# Substitutions in a minibinder against a Paenibacillus acetyltransferase

The target was an acetyltransferase (GNAT) family protein from Paenibacillus.

Target sequence: MIIRRLHIDEQAPLQLMLLADPSEAMIEAYGSDARTWVLEQDGVIIGVYVLKPLQDGGIELMNLAIDEQHQGKGFGQSLLKHALREASASDASYLVVGTGNSSVGQLYLYQKAGFRMNHIDQDYFTKHYAEPLVEDGIPCRDRVVLKMELKAEQ

Starting binder: RNPEALKVIIEAFEALKDEELDPEEFKEALKEKAKELAEEKGVELSSGDFVFMKFSADDYLEMRENGESFEDFLEYFREGN

Co-folded model of the target and the binder:
Amino acid sequence: MIIRRLHIDEQAPLQLMLLADPSEAMIEAYGSDARTWVLEQDGVIIGVYVLKPLQDGGIELMNLAIDEQHQGKGFGQSLLKHALREASASDASYLVVGTGNSSVGQLYLYQKAGFRMNHIDQDYFTKHYAEPLVEDGIPCRDRVVLKMELKAEQ
Amino acid sequence: RNPEALKVIIEAFEALKDEELDPEEFKEALKEKAKELAEEKGVELSSGDFVFMKFSADDYLEMRENGESFEDFLEYFREGN
């Protein structure tokens, strides 16, 4: 298992990113200042995360996904731990992540890692996504923003 | 991204392009050079500009390790920004 930066000329793993963010247009909107890491196992990319620096000195985790056949094995936690180390190494003052109100597994993952619920962007998904989304019988409407304060250098 | 901040960042990279520093030394030198140039020019750099510089430094260091020129890095940097 290897976690590494996506190489400058390497194709982004769009199909993986779509698992976490089901809009190609929204993924493209992350911007050219976002950076991508991949999880490789046996030469195959099975996971991805994306970090974007914020103007006030924080970083946002824009995407975190594991290939469907590799989920439930702790790889998501491994990627998230790696993202925390990268954010700290960049001297970011905090890391934030947004997830859907319906995304119970992601809410669990982030809170277990030490993120705290910070605020709610009501109607975020109905405003920014063309198609309605329902997860496990729950309409996905609100973006729950979770935040972790970081110390300079860990 | 503030265009004046981007110019200062480019100049900081340019000032260090011929130095043989390890990755952590390079990132620290880049930060200090950018502060110096920003003061000299009366440009304000945000905390986010410094985080962005560290991400961009990793791009530069990768391109340098691959034997790519500083001009190639600038083209990449400007195309993305």
């Amino acid at each position: 298992m290897i976690i590494r930066r996506l190489h400058i000329d390497e194709q982004a793993p769009l199909q993986l990113m779509l698992l976490a963010d089901p809009s190609e247009a929204m993924i493209e909107a992350y911007g050219s200042d976002a950076r991508t890491w991949v999880l490789e196992q046996d030469g195959v990319i099975i996971g991805v995360y994306v970090l974007k620096p914020l103007q006030d000195g924080g970083i946002e985790l824009m995407n975190l996904a594991i290939d469907e056949q590799h989920q439930g094995k702790g790889f998501g936690q491994s990627l998230l731990k790696h993202a925390l180390r990268e954010a700290s190494a960049s001297d970011a003052s905090y890391l934030v992540v947004g997830t859907g109100n319906s995304s119970v597994g992601q809410l669990y993952l982030y809170q277990k890692a030490g993120f705290r619920m910070n605020h709610i962007d009501q109607d975020y998904f109905t405003k920014h996504y063309a198609e309605p989304l329902v997860e496990d019988g729950i309409p996905c409407r609100d973006r729950v923003v979770l935040k972790m304060e970081l110390k300079a250098e860990q | 991204r503030n265009p004046e901040a981007l110019k200062v960042i480019i100049e900081a990279f340019e000032a260090l392009k011929d130095e043989e520093l390890d990755p952590e030394e390079f990132k620290e030198a880049l930060k200090e050079k950018a502060k110096e140039l920003a003061e000299e020019k009366g440009v304000e750099l945000s905390s986010g500009d410094f985080v962005f510089m560290k991400f961009s430094a990793d791009d530069y260091l990768e391109m340098r390790e691959n034997g790519e020129s500083f001009e190639d890095f600038l083209e990449y940097f400007r195309e993305g920004n």

All structures and binding effects described here were computed, not measured in a laboratory.

## Round 1: V51I

Following V51I, the complex showed improved predicted binding. In the binder's third helix, I51 kept valine's contacts with target P53, G57, I59 and A92, although binder F55 lost its packing against target I59 and S90. The extra carbon may have filled this largely nonpolar patch better. The variant became the template.

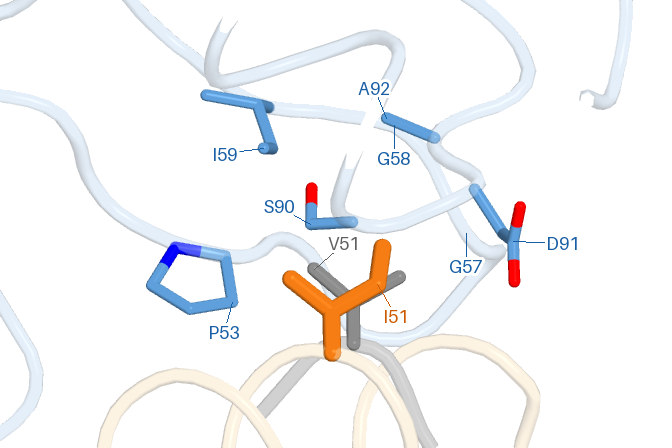
V51I (old side chain gray, new orange) among target residues in blue, including P53, G57, I59 and A92. Throughout, dashed lines are the polar contacts of just the one model drawn; some don't hold up in repeat predictions, and the text doesn't count them.

## Round 2: E28K/D58A/D59W

Predicted engagement of the target by E28K/D58A/D59W waned sharply, and no reliable complex emerged. Binder E28 had made no steady contact, but D58 had formed a salt bridge with target R5, and D59 with both R5 and R35. Trading these acids for alanine and a bulky tryptophan may have left the arginines without partners, though no substitution was isolated.

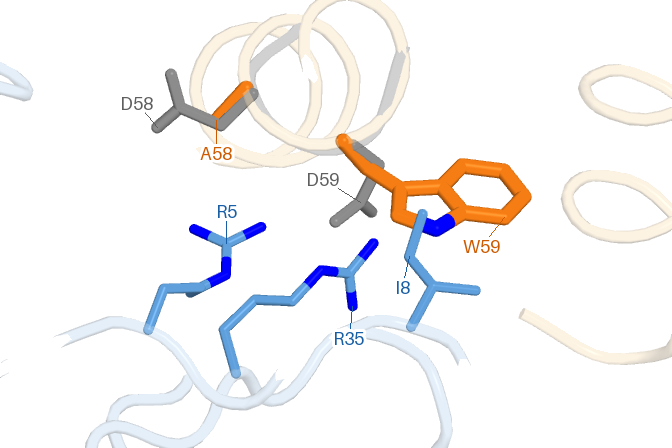
D58A and D59W overlaid on the template's pose, with target R5, I8 and R35.

## Round 3: D58V

With D58V, the binder was predicted to hold the target more tightly. The salt bridge to target R5 gave way to packing against the same residue. Arginine has a nonpolar stem that valine can lean on, and binder D59 was still available to balance its charge. D58V was carried forward.

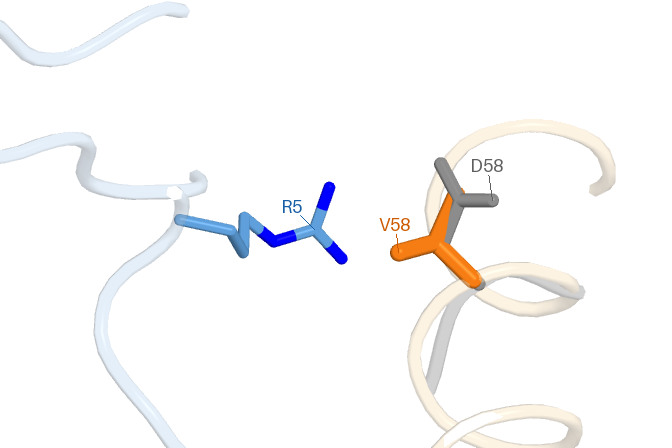
D58V beside target R5.

## Round 4: S46T/S56V/G80Q

In silico, the affinity of S46T/S56V/G80Q improved over the template. Binder loop residue T46 kept serine's hydrogen bond to target Q55 and added one to its backbone. V56 only grazed target R35, as serine had, and Q80 preserved glycine's backbone hydrogen bond to target S32. Binder E62 also gained packing against target I8. Credit could not be divided, and all three substitutions were kept.

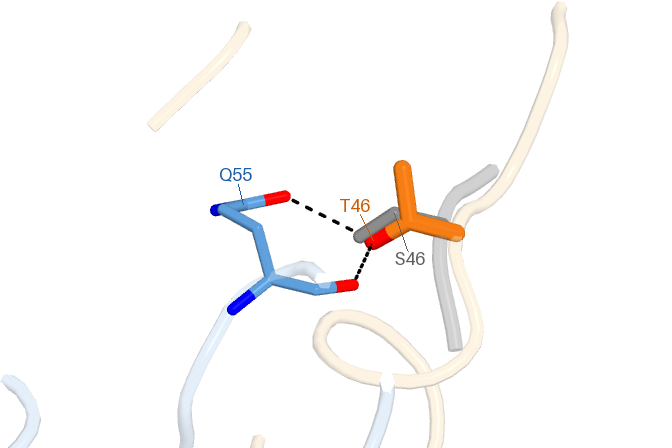
S46T beside target Q55.

## Round 5: K31N

Following K31N, predicted binding was severely impaired, with no dependable placement of the binder. K31, in the second helix, had hydrogen-bonded to target Q154. Asparagine is shorter and uncharged, so reach or charge may have mattered, but this contact hardly explained so large a loss.

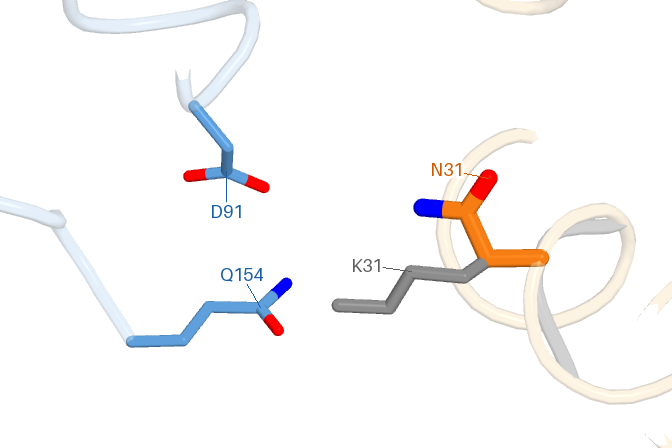
K31N overlaid on the template's pose, with target D91 and Q154.

## Round 6: F50L/F52Y

Modelled engagement by F50L/F52Y intensified. Binder position 50 had no steady target contact before or after, and Y52 packed against target D33 as phenylalanine had. Elsewhere, binder K31 gained a salt bridge to target D91 and binder I51 reached target S90. These gains perhaps outweighed binder E28 approaching the like-charged D91 and T46 losing its bond to the target Q55 backbone. Both substitutions entered the template.

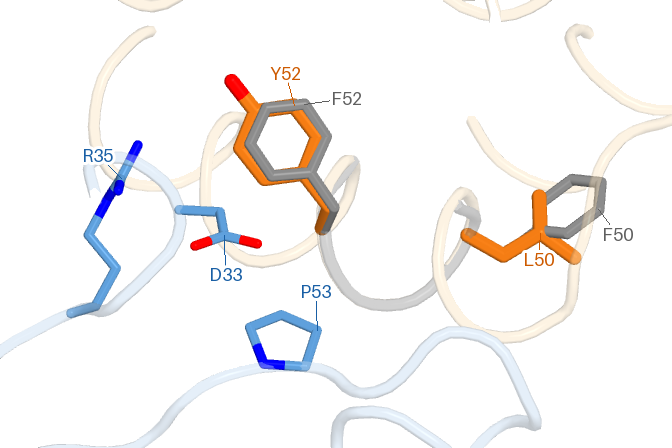
F50L and F52Y with target D33, R35 and P53.

## Round 7: M53T/K54S

With M53T/K54S, the binder appeared in the model to bind far less tightly. Binder position 53 had no steady contact either way, but K54 had packed against target S90 and paired with D91, and serine did neither. The pose shifted, and binder I51, F55 and D59 lost packing against target S90, I59 and I8, respectively. Lysine may have anchored this edge, though M53T could also have disturbed the helix.

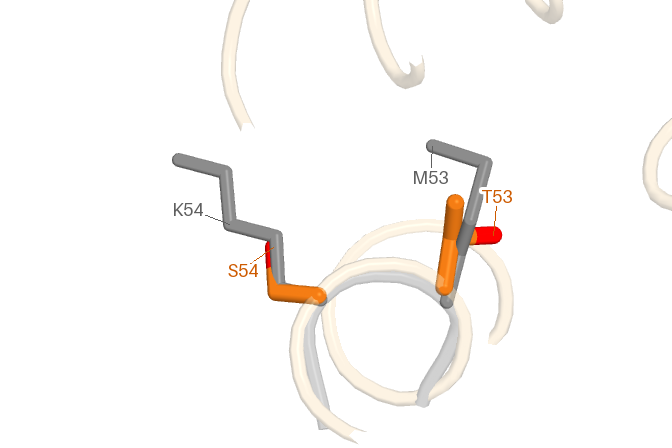
M53T and K54S, with the old binder overlaid on the new pose.

## Round 8: G48Q/K54T/F55V

The computed affinity of G48Q/K54T/F55V fell far below the template's, and the complex could not be modelled with confidence. Binder G48 had made a backbone-to-backbone hydrogen bond with target Q55, and K54 had bridged to target D91. F55 had packed against target R35, W37, L51, P53 and I59, a broad surface that valine probably could not cover. Any of the three might have contributed.

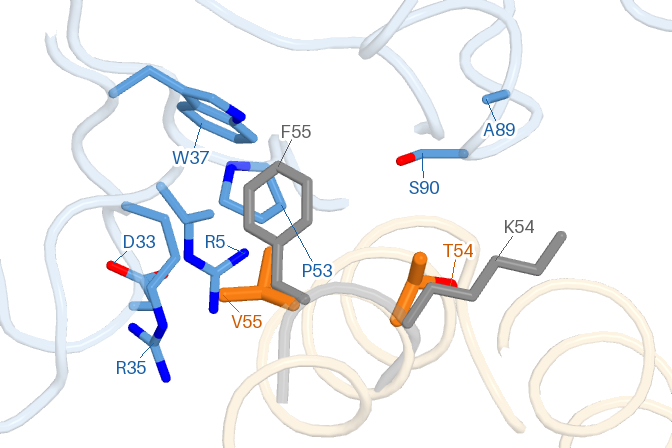
K54T and F55V overlaid on the template's pose, with target residues including R35, W37, P53 and S90.

## Round 9: S47G

Following S47G, predicted binding was greatly impaired and the binder's position became uncertain. Binder S47 had only brushed target Q55, D56 and G57, so contacts explained little. Glycine's flexibility may have loosened the start of the third helix.

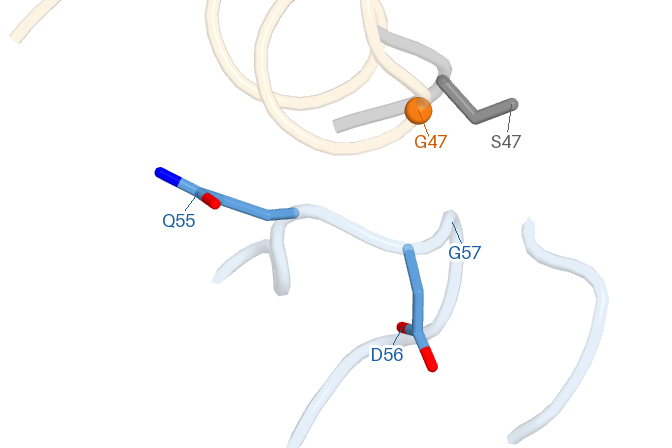
S47G overlaid on the template's pose, with target Q55, D56 and G57.

## Round 10: G48Q/M63W

Predicted engagement by G48Q/M63W waned steeply. Binder Q48 packed against target P53, L54 and Q55 and hydrogen-bonded to the P53 backbone, but glycine's backbone bond to Q55 was gone. W63 packed against target I8, as methionine had. The added contacts did not compensate, perhaps because a side chain at 48 kept the backbones apart, although tryptophan's bulk could also have been responsible.

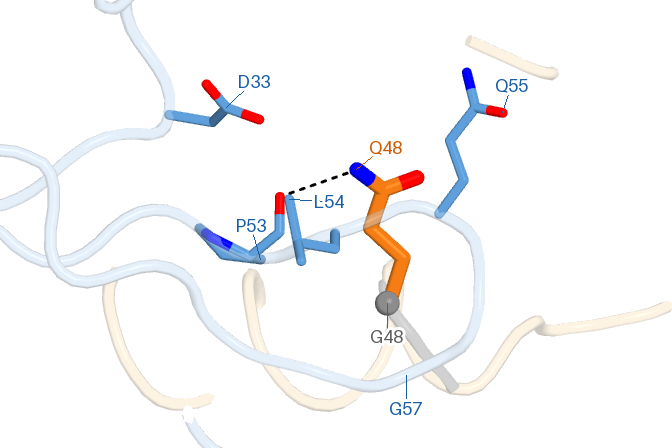
G48Q with target residues including P53, L54 and Q55.

## Round 11: R1N/F55M/E62S

With R1N/F55M/E62S, the binder was expected to bind much less tightly, and no credible pose was found. Binder R1 had formed a salt bridge with target D33, while E62 had packed against target H7 and I8 and hydrogen-bonded to the I8 backbone. The shorter replacements probably lacked the reach, and methionine lacked the flat ring that F55 had set against target W37 and its neighbors. Their separate costs remained unknown.

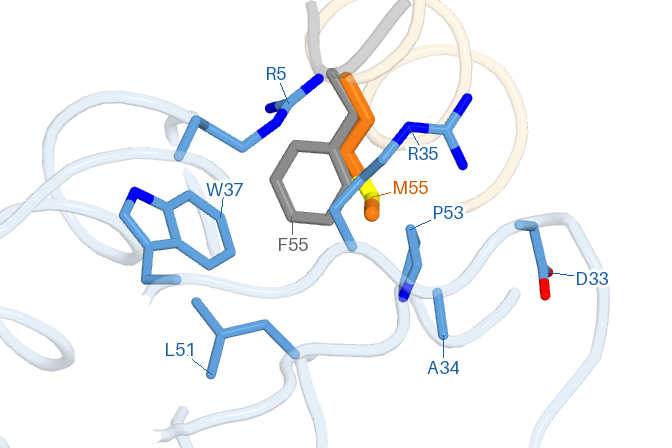
F55M overlaid on the template's pose, with target residues including R35, W37, L51 and P53.

## Round 12: R1Y

In silico, the affinity of R1Y declined markedly relative to the template. Tyrosine hydrogen-bonded to target D33 and packed against it, but could not reproduce arginine's salt bridge. This lone substitution suggested that positive charge mattered at the binder's N-terminus, consistent with the preceding round.

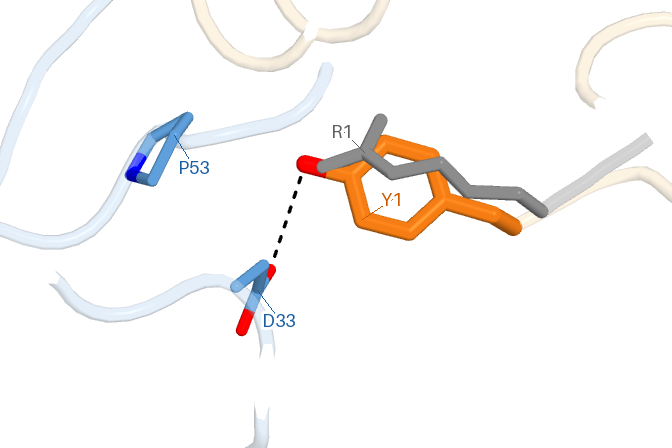
R1Y with target D33 and P53.

## Round 13: K31R/S47T/I51R

Following K31R/S47T/I51R, predicted binding was badly impaired, leaving no trustworthy complex. K31R preserved the charge that had paired with target D91, and S47T altered a marginal contact. I51R put a long, charged side chain where isoleucine had nestled against target P53, G57, I59, S90 and A92. That mismatch seemed the likeliest cause, but was not tested alone.

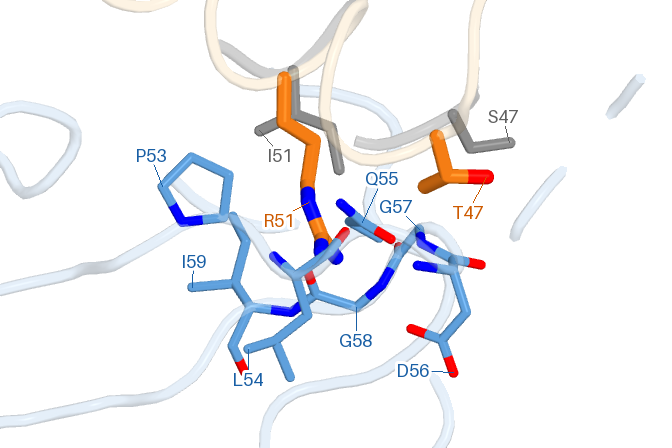
S47T and I51R overlaid on the template's pose, with target residues including P53, Q55, G57 and I59.

## Round 14: K7Q/E24D

Modelled engagement by K7Q/E24D persisted essentially unchanged. Neither position, in the binder's first and second helices, made steady target contact before or after, which probably explained why these polar exchanges were tolerated. The template stayed as it was.

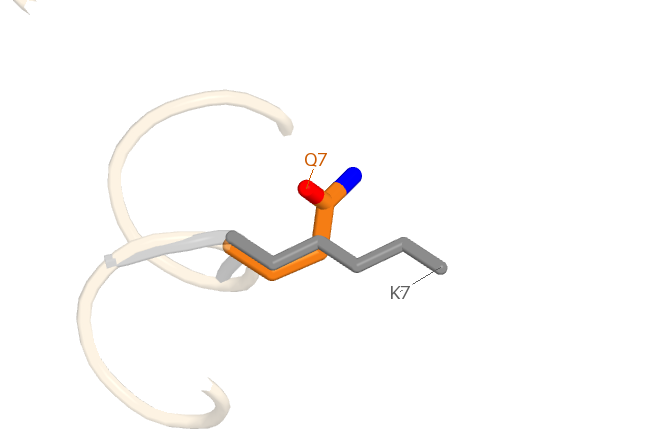
K7Q, with no target residue near enough to be drawn.

## Round 15: P3A

With P3A, predicted binding became far weaker, and the binder had no well-defined pose. P3, early in the first helix, had not steadily touched the target, so contacts gave no explanation. Its rigid ring may have helped orient nearby binder R1.

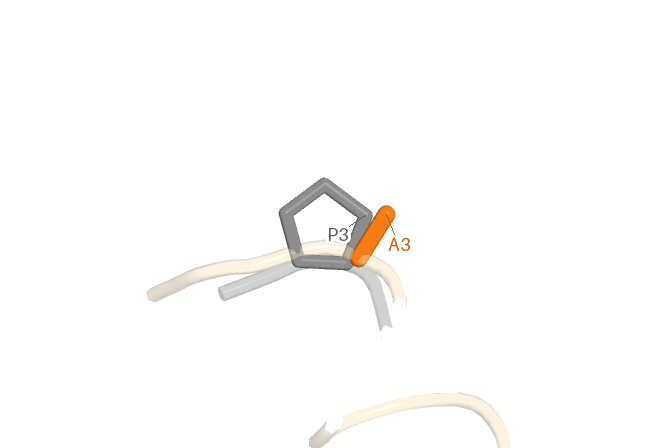
P3A overlaid on the template's pose, with no target residue nearby.

## Round 16: K54S/N66D

The computed affinity of K54S/N66D declined relative to the template. Binder S54 lost the salt bridge to target D91 and only skimmed S90, which binder I51 also stopped packing against. Position 66 made no steady contact, while binder E68 came near the like-charged target D9. The drop was milder than in round 7, but the shared K54S again pointed toward lysine's charge and length.

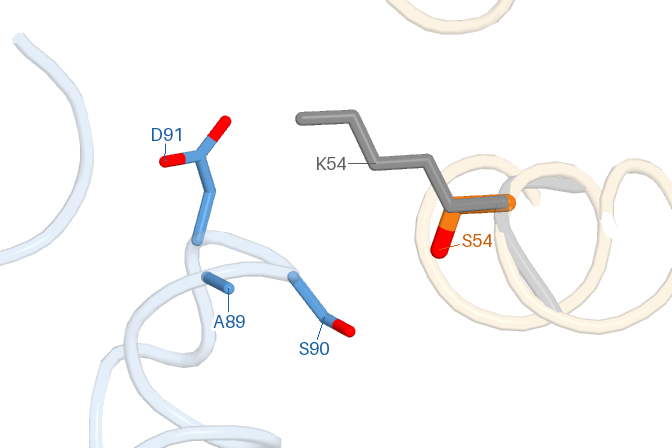
K54S with target A89, S90 and D91.

## What this target wants from a binder

The best design was the round 6 template, carrying S46T/F50L/V51I/F52Y/S56V/D58V/G80Q. Its interface was modelled with confidence, and it was predicted to bind far better than the starting binder.

Final binder: RNPEALKVIIEAFEALKDEELDPEEFKEALKEKAKELAEEKGVELTSGDLIYMKFVAVDYLEMRENGESFEDFLEYFREQN

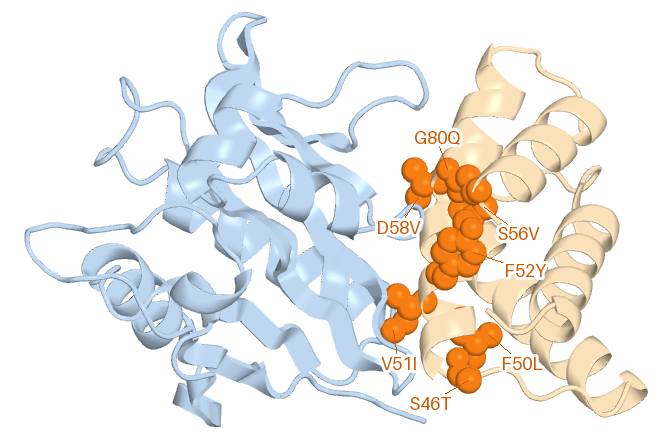
The final complex, with the target pale blue, the binder pale orange and the substituted side chains as orange spheres.

The predictions favored a nonpolar center on the binder's third helix: isoleucine at 51 against target P53, I59 and A92, an aromatic ring at 55 against target W37 and L51, and valine over aspartate at 58 against target R5.

Around it, they favored complementary charges, with binder R1 facing target D33, K31 and K54 facing target D91, and D59 facing target R5 and R35. Binder G48 allowed close backbone contact with target Q55, while E62, M63 and Y76 gathered around target I8. Support for F55, D59, G48, E62, M63 and K54 came from combined substitutions, and Y76 was never varied.

The predictions disfavored removing those paired charges and, less certainly, placing a charge at 51 or bulk at 48. They also favored leaving binder P3 and S47 alone, since even residues with little or no target contact proved costly to replace.